The target is an ArsR family transcriptional regulator from Bacillales.

Target sequence: MENFECRNTEVVLEKFQVVTPIFQALGDENRQQIIMLLLESKQMNVTQITDKMEISRPAVSHHLKILRQAELIVSDRHGKEIFYSIIAGEFLKQVKDLLQAIESNY

Starting nanobody, numbered sequentially along the chain: EVQLVESGGGQVETGGSLRLSCQASGSVSDIEAYAWFRQRPGKEREFVATIDLDDDKITYGSSVKGRFTISRDNAKSTVYLQMNSLKPEDTAVYYCYAMEGDDESWGQGTQVTVSS

The two are predicted to dock like this:
């Protein structure tokens, strides 16, 4: 198996780079808690999330922005309020692609 | 649309005090809360203090509670952070924040350096 040359490790590195923003976004206890809340509920707005957390509404709003920028959640505006829900499919595919790349080089 | 400009940062010795100011302009009547965040070297921005404009409820981060005080002057559209008993771990860029519904606005940040 001669696939351990620089070219093969570059593919693995590329897959790591694709998933890095996801892991960075999930590497915070408050953002993990938000994800858990959204897994339990189909959607929640900032007030509903804040009511179940020990941090302020501005801090929750900032965390939601980080999760949205990492494409882990989507927002849906209902009038003045914005509701958030999980998108799992794309991030799962990206993690699976990383795992397959690692297995192919092992 | 809200614009925020911080001032009052600087260098101070451990145990000292500093007062940050943040002046808001633009659509300030729609602001629902002001807050201060900070970003320590190599860290994410973290919550410091907030004041809700509907009921004046104030909340502090645990590491600054009892030492920092948030306040506002509605006539000047200005929010303040009085920082007392400063420690080296308070060294950070401090950011003013305004919340309008689910929208947020940030200032450019002001450096606070606490020397031992």
């Amino acid at each position: 198996m001669e696939n351990f040359e620089c070219r093969n490790t570059e593919v693995v590195l590329e897959k790591f780079q694709v998933v890095t923003p996801i892991f960075q976004a999930l590497g915070d206890e408050n953002r993990q808690q938000i994800i858990m809340l959204l897994l339990e509920s189909k959607q929640m707005n900032v007030t509903q999330i804040t009511d179940k957390m020990e941090i302020s509404r501005p801090a929750v709003s900032h965390h939601l922005k980080i999760l949205r920028q990492a494409e882990l959640i989507v927002s849906d505006r209902h009038g003045k309020e914005i509701f958030y829900s999980i998108i799992a499919g794309e991030f799962l595919k990206q993690v699976k692609d990383l795992l397959q790349a690692i297995e192919s080089n092992y | 649309e809200v614009q925020l400009v911080e001032s009052g940062g600087g260098q101070v010795e451990t145990g000292g005090s500093l007062r940050l100011s943040c002046q808001a302009s633009g659509s300030v009547s729609d602001i629902e809360a002001y807050a201060w965040f900070r970003q320590r070297p190599g860290k994410e921005r973290e919550f410091v203090a907030t004041i809700d404009l509907d009921d004046d409820k104030i909340t502090y981060g645990s590491s600054v509670k009892g030492r920092f005080t948030i306040s506002r002057d509605n006539a000047k559209s200005t929010v303040y952070l009085q920082m007392n008993s400063l420690k080296p771990e308070d060294t950070a860029v401090y950011y003013c924040y305004a919340m309008e519904g689910d929208d947020e606005s940030w200032g450019q940040g002001t450096q606070v350096t606490v020397s031992s």

Nothing here was measured: all structures and effects on binding are computed predictions.

## Variant 1: T50Y/Y97V/E104W

In the binder, T50 (CDR2) grazes target S56 and P58, while in CDR3, Y97 rests against target P58 and E104 forms a salt bridge with target K65. Relative to the starting design, these substitutions make a poorer predicted binder. No reliable pose emerges, so the cause cannot be traced. The starting design remains the parent, on which the next variant is built.

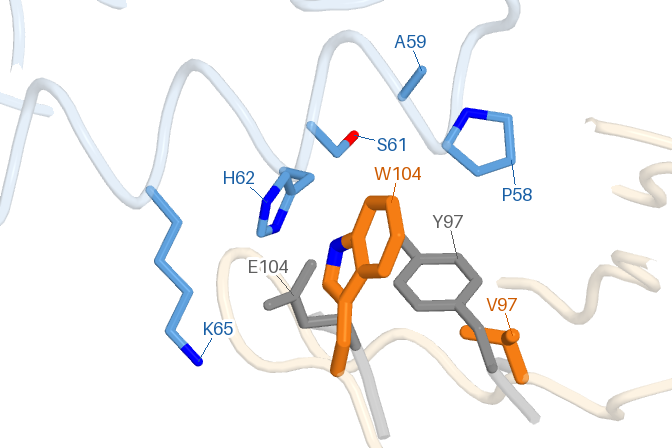
E104W and Y97V (old side chains gray, new orange) beside target P58, S61, H62 and K65 (blue). In every panel, a dashed line is a polar contact in that particular model; the discussion ignores those that don't recur across predictions.

## Variant 2: A33D

Binder A33, in CDR1, has no stable contact with the target. According to the prediction, this variant binds far better than the parent. D33 forms a salt bridge with target R57 and lies against P58, and binder M99 gains contact with target S61. A carboxylate placed beside the positive arginine probably explains the gain. This becomes the parent.

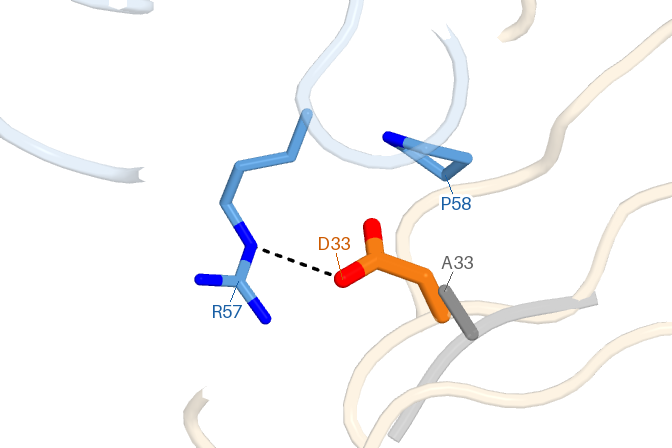
A33D with target R57 and P58.

## Variant 3: T50L/E104W

Binder T50 brushes target S56 and P58, and binder E104 now hydrogen-bonds to target S61. The predicted outcome is a large loss of binding. The binder cannot be placed with confidence. Either larger, hydrophobic side chain might crowd the interface, and neither is kept.

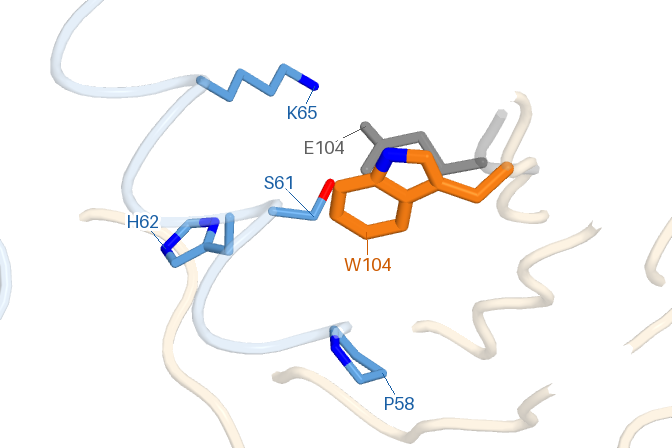
E104W, laid onto the parent's pose, near target S61, H62 and K65.

## Variant 4: D102Y

Binder D102, in CDR3, sits against target V46, E81 and I82, forms a salt bridge with R57, and hydrogen-bonds to the backbones of K80 and I82. Predicted binding deteriorates sharply, and no dependable pose remains. Tyrosine removes the charge and adds a large ring, probably disrupting a site suited to a small acid. D102 stays.

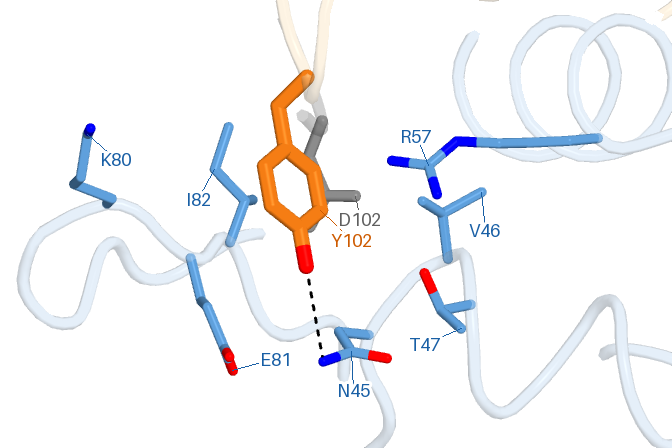
D102Y with target V46, R57, K80, E81 and I82.

## Variant 5: Y97M/M99T/D103S

In the binder's CDR3, Y97 touches target P58, M99 lies along target R57, P58 and S61, and D103 pairs with target R77. Relative to the parent, the substitutions greatly weaken the predicted association. The pose is uncertain. Threonine may be too short to replace methionine's packing, but its effect is not isolated. The parent stands.

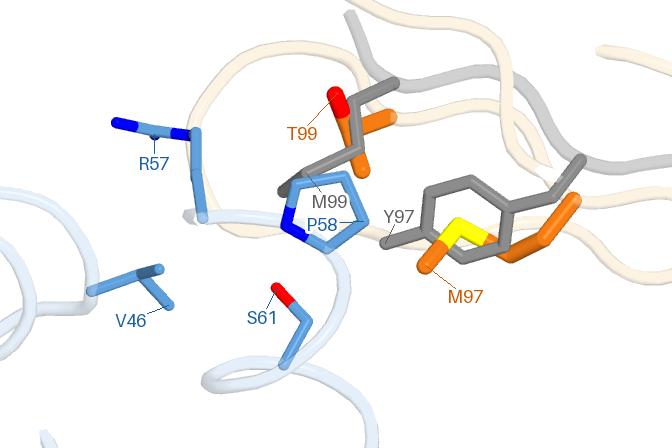
M99T and Y97M with target V46, R57, P58 and S61.

## Variant 6: D103I/E104D

Binder D103 has a salt bridge to target R77, and binder E104 a hydrogen bond to target S61. Together the substitutions make a better predicted binder than the parent. I103 nestles against target R77, K80 and I82, while D104 forms a salt bridge with target K65. Arginine and lysine have long hydrocarbon stems, which with I82 may offer isoleucine a hydrophobic patch, though either substitution could supply the gain. Both enter the new parent.

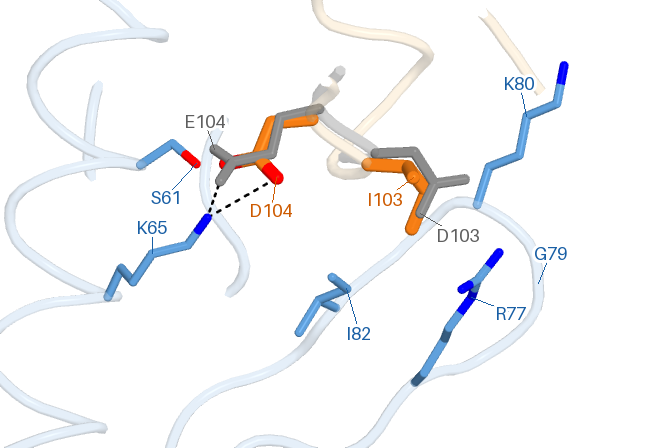
D103I and E104D with target S61, K65, R77, K80 and I82.

## Variant 7: D33Q/Y97I/D102S

Binder D33 and D102 both pair with target R57, and D102 also grips the target's K80–I82 stretch. Binder Y97 touches target P58 and now hydrogen-bonds to S61. The variant is predicted to bind far worse than the parent, with no trustworthy pose. Removing both acids from R57 is a plausible cause. The parent is retained.

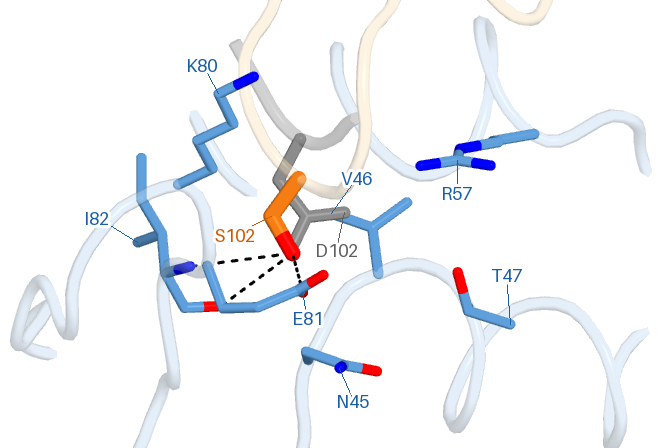
D102S with target V46, R57, K80 and I82.

## Variant 8: D33P/G101R

Binder D33 contacts target R57 and P58, and binder G101, in CDR3, hydrogen-bonds through its backbone to R57. The computed outcome is a severe loss of binding. The pose is unresolved, but proline removes a negative charge near R57 and arginine adds a positive one, so either could be responsible. Both are discarded.

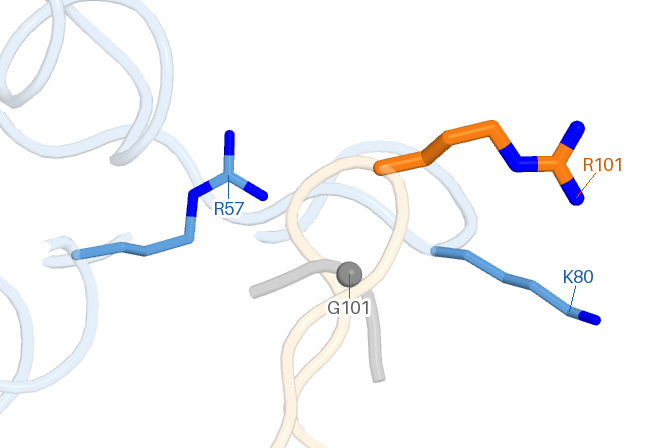
G101R with target R57 and K80.

## Variant 9: T50W

Binder T50 makes only glancing contact with target S56 and P58. After the substitution, modelled binding deteriorates greatly. W50 presses against both residues and binder F47 gains contact with target S56, but binder D33 loses its contact with P58. The bulky ring may shift the binder out of its preferred fit, so more contact at one position need not help the whole. T50 stays.

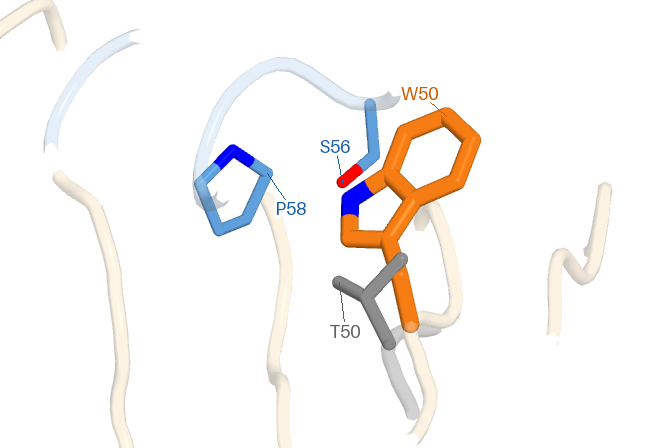
T50W with target S56 and P58.

## Variant 10: Y97I/I103V

Binder Y97 contacts target P58 and S61, and binder I103 lies against target R77, K80 and I82. The substitutions leave the predicted association essentially unaltered. V103 keeps the same partners, while I97 has no lasting contact and binder D33 leaves P58. Binder F47, D102 and D104 gain contacts with target S56, N45 and S61, respectively, which may compensate. Y97 appears dispensable here, but the parent stands.

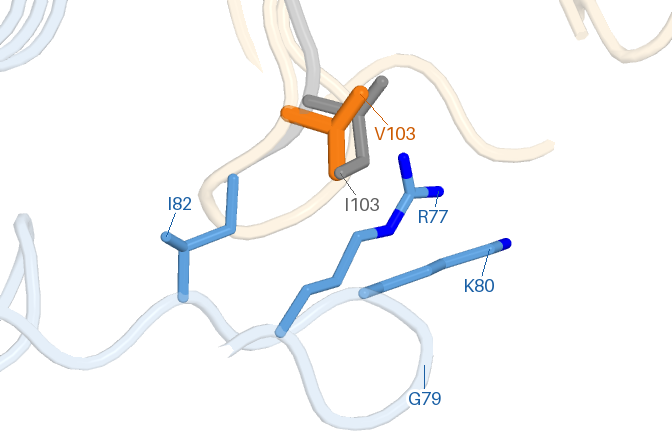
I103V with target R77, K80 and I82.

## Variant 11: D33S/G101N/D104P

Binder D33 and G101 both engage target R57, and binder D104 pairs with target K65. Relative to the parent, this combination makes a much poorer predicted binder, without a credible pose. Losing the acid at 33 may again matter, although asparagine and proline could also restrict the shape of CDR3. None is carried forward.

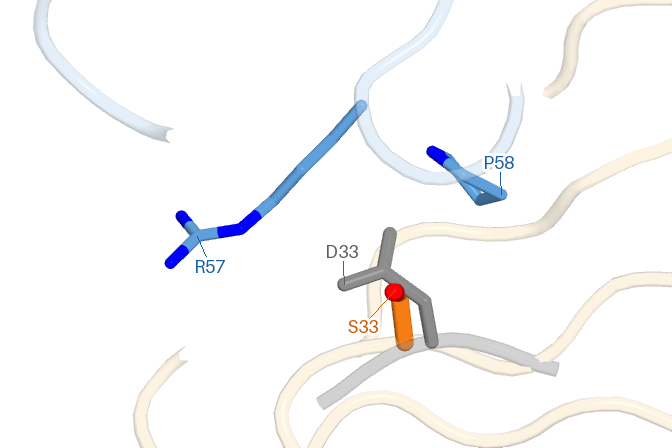
D33S with target R57 and P58.

## Variant 12: Y97L/G101R

Binder Y97 touches target P58 and S61, and the backbone of binder G101 bonds to target R57. According to the prediction, the variant binds far worse than the parent and finds no secure pose. Since variant 10 tolerates an aliphatic residue at 97, suspicion falls on R101, whose charge could repel target R57 and K80. The parent is unchanged.

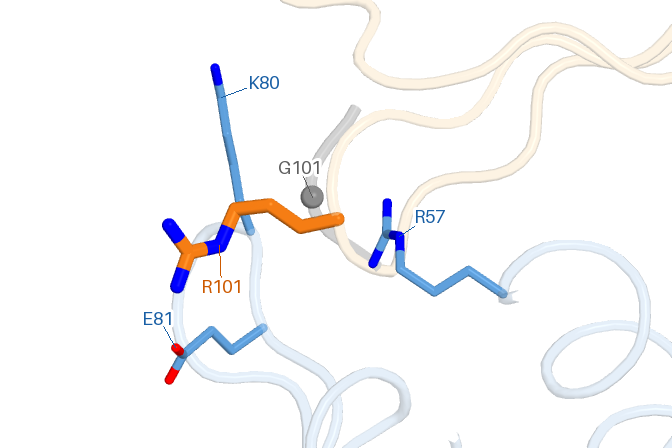
G101R, laid onto the parent's pose, with target R57, K80 and E81.

## Variant 13: E32D/D52N/Y97F

Binder E32 (CDR1) forms a salt bridge with target R57, D52 (CDR2) has no persistent contact, and Y97 meets target P58 and S61. The predicted outcome is a gain in binding. D32 only skims R57, N52 still has no partner, and F97 keeps P58 but lacks the hydroxyl that bonded to S61. Binder F47 gains contact with target S56. These contacts do not readily explain the gain. All three substitutions pass into the new parent.

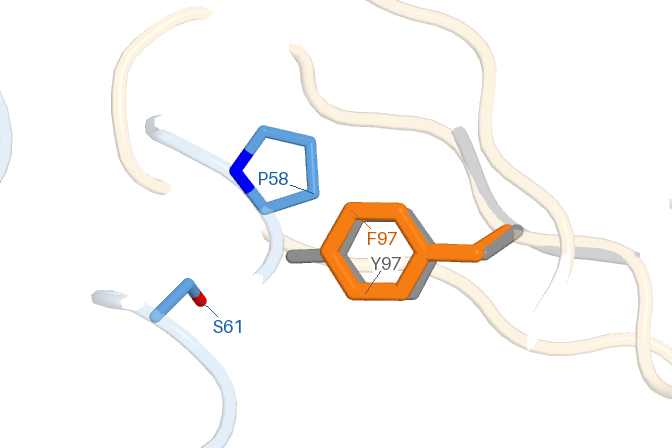
Y97F with target P58 and S61.

## Variant 14: D32G

Binder D32 is only in light contact with target R57. Predicted binding remains comparable after the substitution. G32 has no stable contact, binder F47 leaves target S56, and binder E44 no longer sits near the like-charged target D28. The side chain at 32 seems to contribute little. The parent keeps D32.

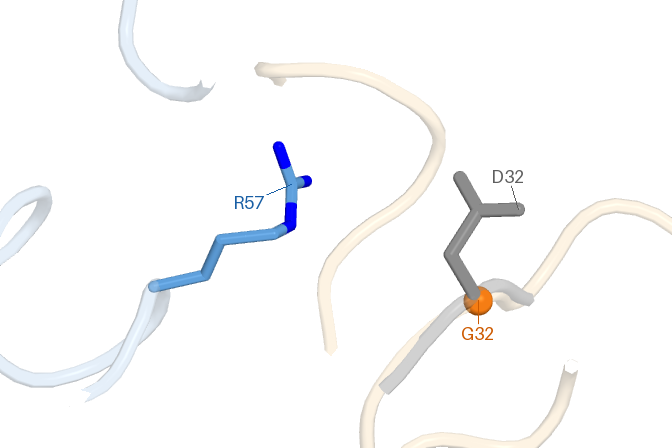
D32G with target R57.

## Variant 15: D30E/G101S/D102E

Binder D30 (CDR1) pairs with target K80, G101 bonds to target R57, and D102 links R57 with the target's K80–I82 stretch. The substitutions greatly weaken the predicted association. S101 keeps its backbone bond, but E30 loses K80. E102 still touches target V46, E81 and I82, yet loses its salt bridge and hydrogen bonds. Binder M99 also leaves target P58, and I103 leaves K80 and I82. Glutamate preserves the charge, but its extra length may misplace the carboxylates. The parent stands.

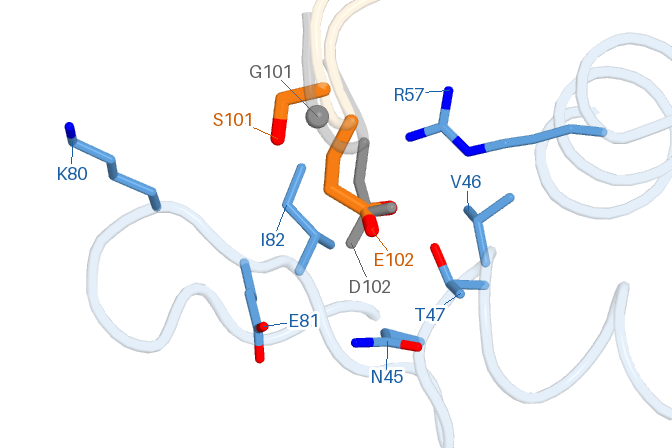
D102E and G101S with target V46, R57, K80, E81 and I82.

## Variant 16: D33E/A35G

In the binder's CDR1, D33 pairs with target R57, and both D33 and A35 touch target P58. The substitutions make a far poorer predicted binder than the parent. E33 keeps its contacts, but G35 loses P58. Binder D32 and E100 gain salt bridges to target R57 and K80, respectively, while binder E44, T50 and M99 lose contact with target I66, P58 and S61. The longer acid or the missing methyl may loosen the fit around P58. Neither is kept.

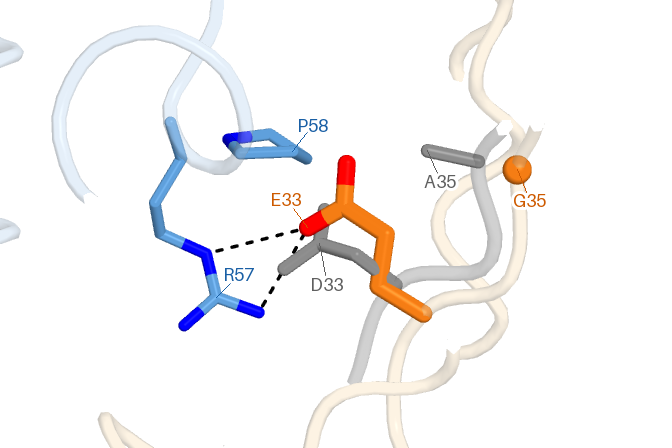
D33E and A35G with target R57 and P58.

## Variant 17: D104G

Binder D104 forms a salt bridge with target K65. The variant is predicted to bind no differently from the parent, although G104 has no steady partner. The bridge probably adds little, perhaps because water competes for both charges. This hints that I103 matters more in variant 6. The parent is retained.

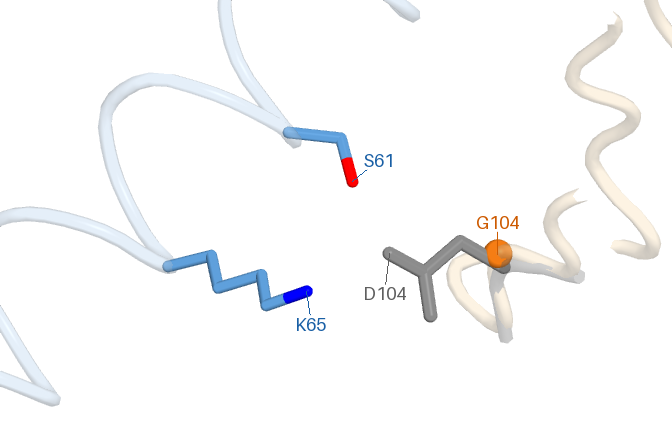
D104G with target S61 and K65.

## What this target wants

The best design is variant 13, carrying E32D/A33D/D52N/Y97F/D103I/E104D. It has a confidently modelled interface and is predicted to bind far better than the starting design.

Final sequence: EVQLVESGGGQVETGGSLRLSCQASGSVSDIDDYAWFRQRPGKEREFVATINLDDDKITYGSSVKGRFTISRDNAKSTVYLQMNSLKPEDTAVYYCFAMEGDIDSWGQGTQVTVSS

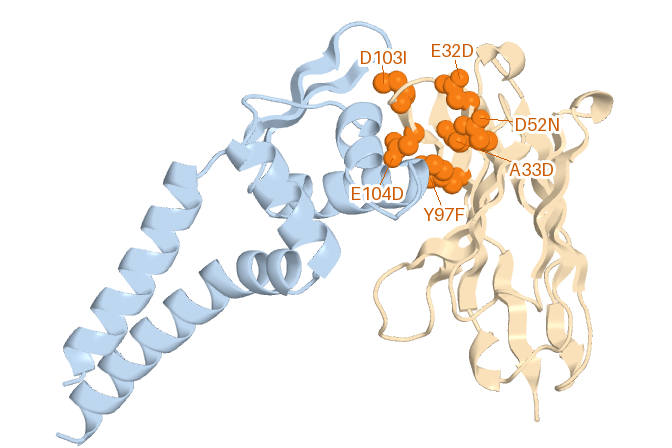
The final complex, with the target pale blue, the binder pale orange and side chains that differ from the start as orange spheres.

The predictions favor aspartates at binder positions 33 and 102 to engage target R57, with D102 also bonding to the target backbone at K80 and I82. Glycine at 101 appears to suit the loop beside them, and binder D30 supplies an acid for target K80.

They also favor a snug, largely nonpolar surround for target P58, provided by binder A35, F37, F47, T50, F97 and M99, and isoleucine or valine at 103 against target R77, K80 and I82. Binder positions 32 and 104 tolerate glycine, and 97 allows some variation.

Avoid large side chains at 50 and tyrosine at 102. Arginine at 101 and any replacement of D33 or D102, even by glutamate, also look risky, though most of that evidence comes from combined substitutions.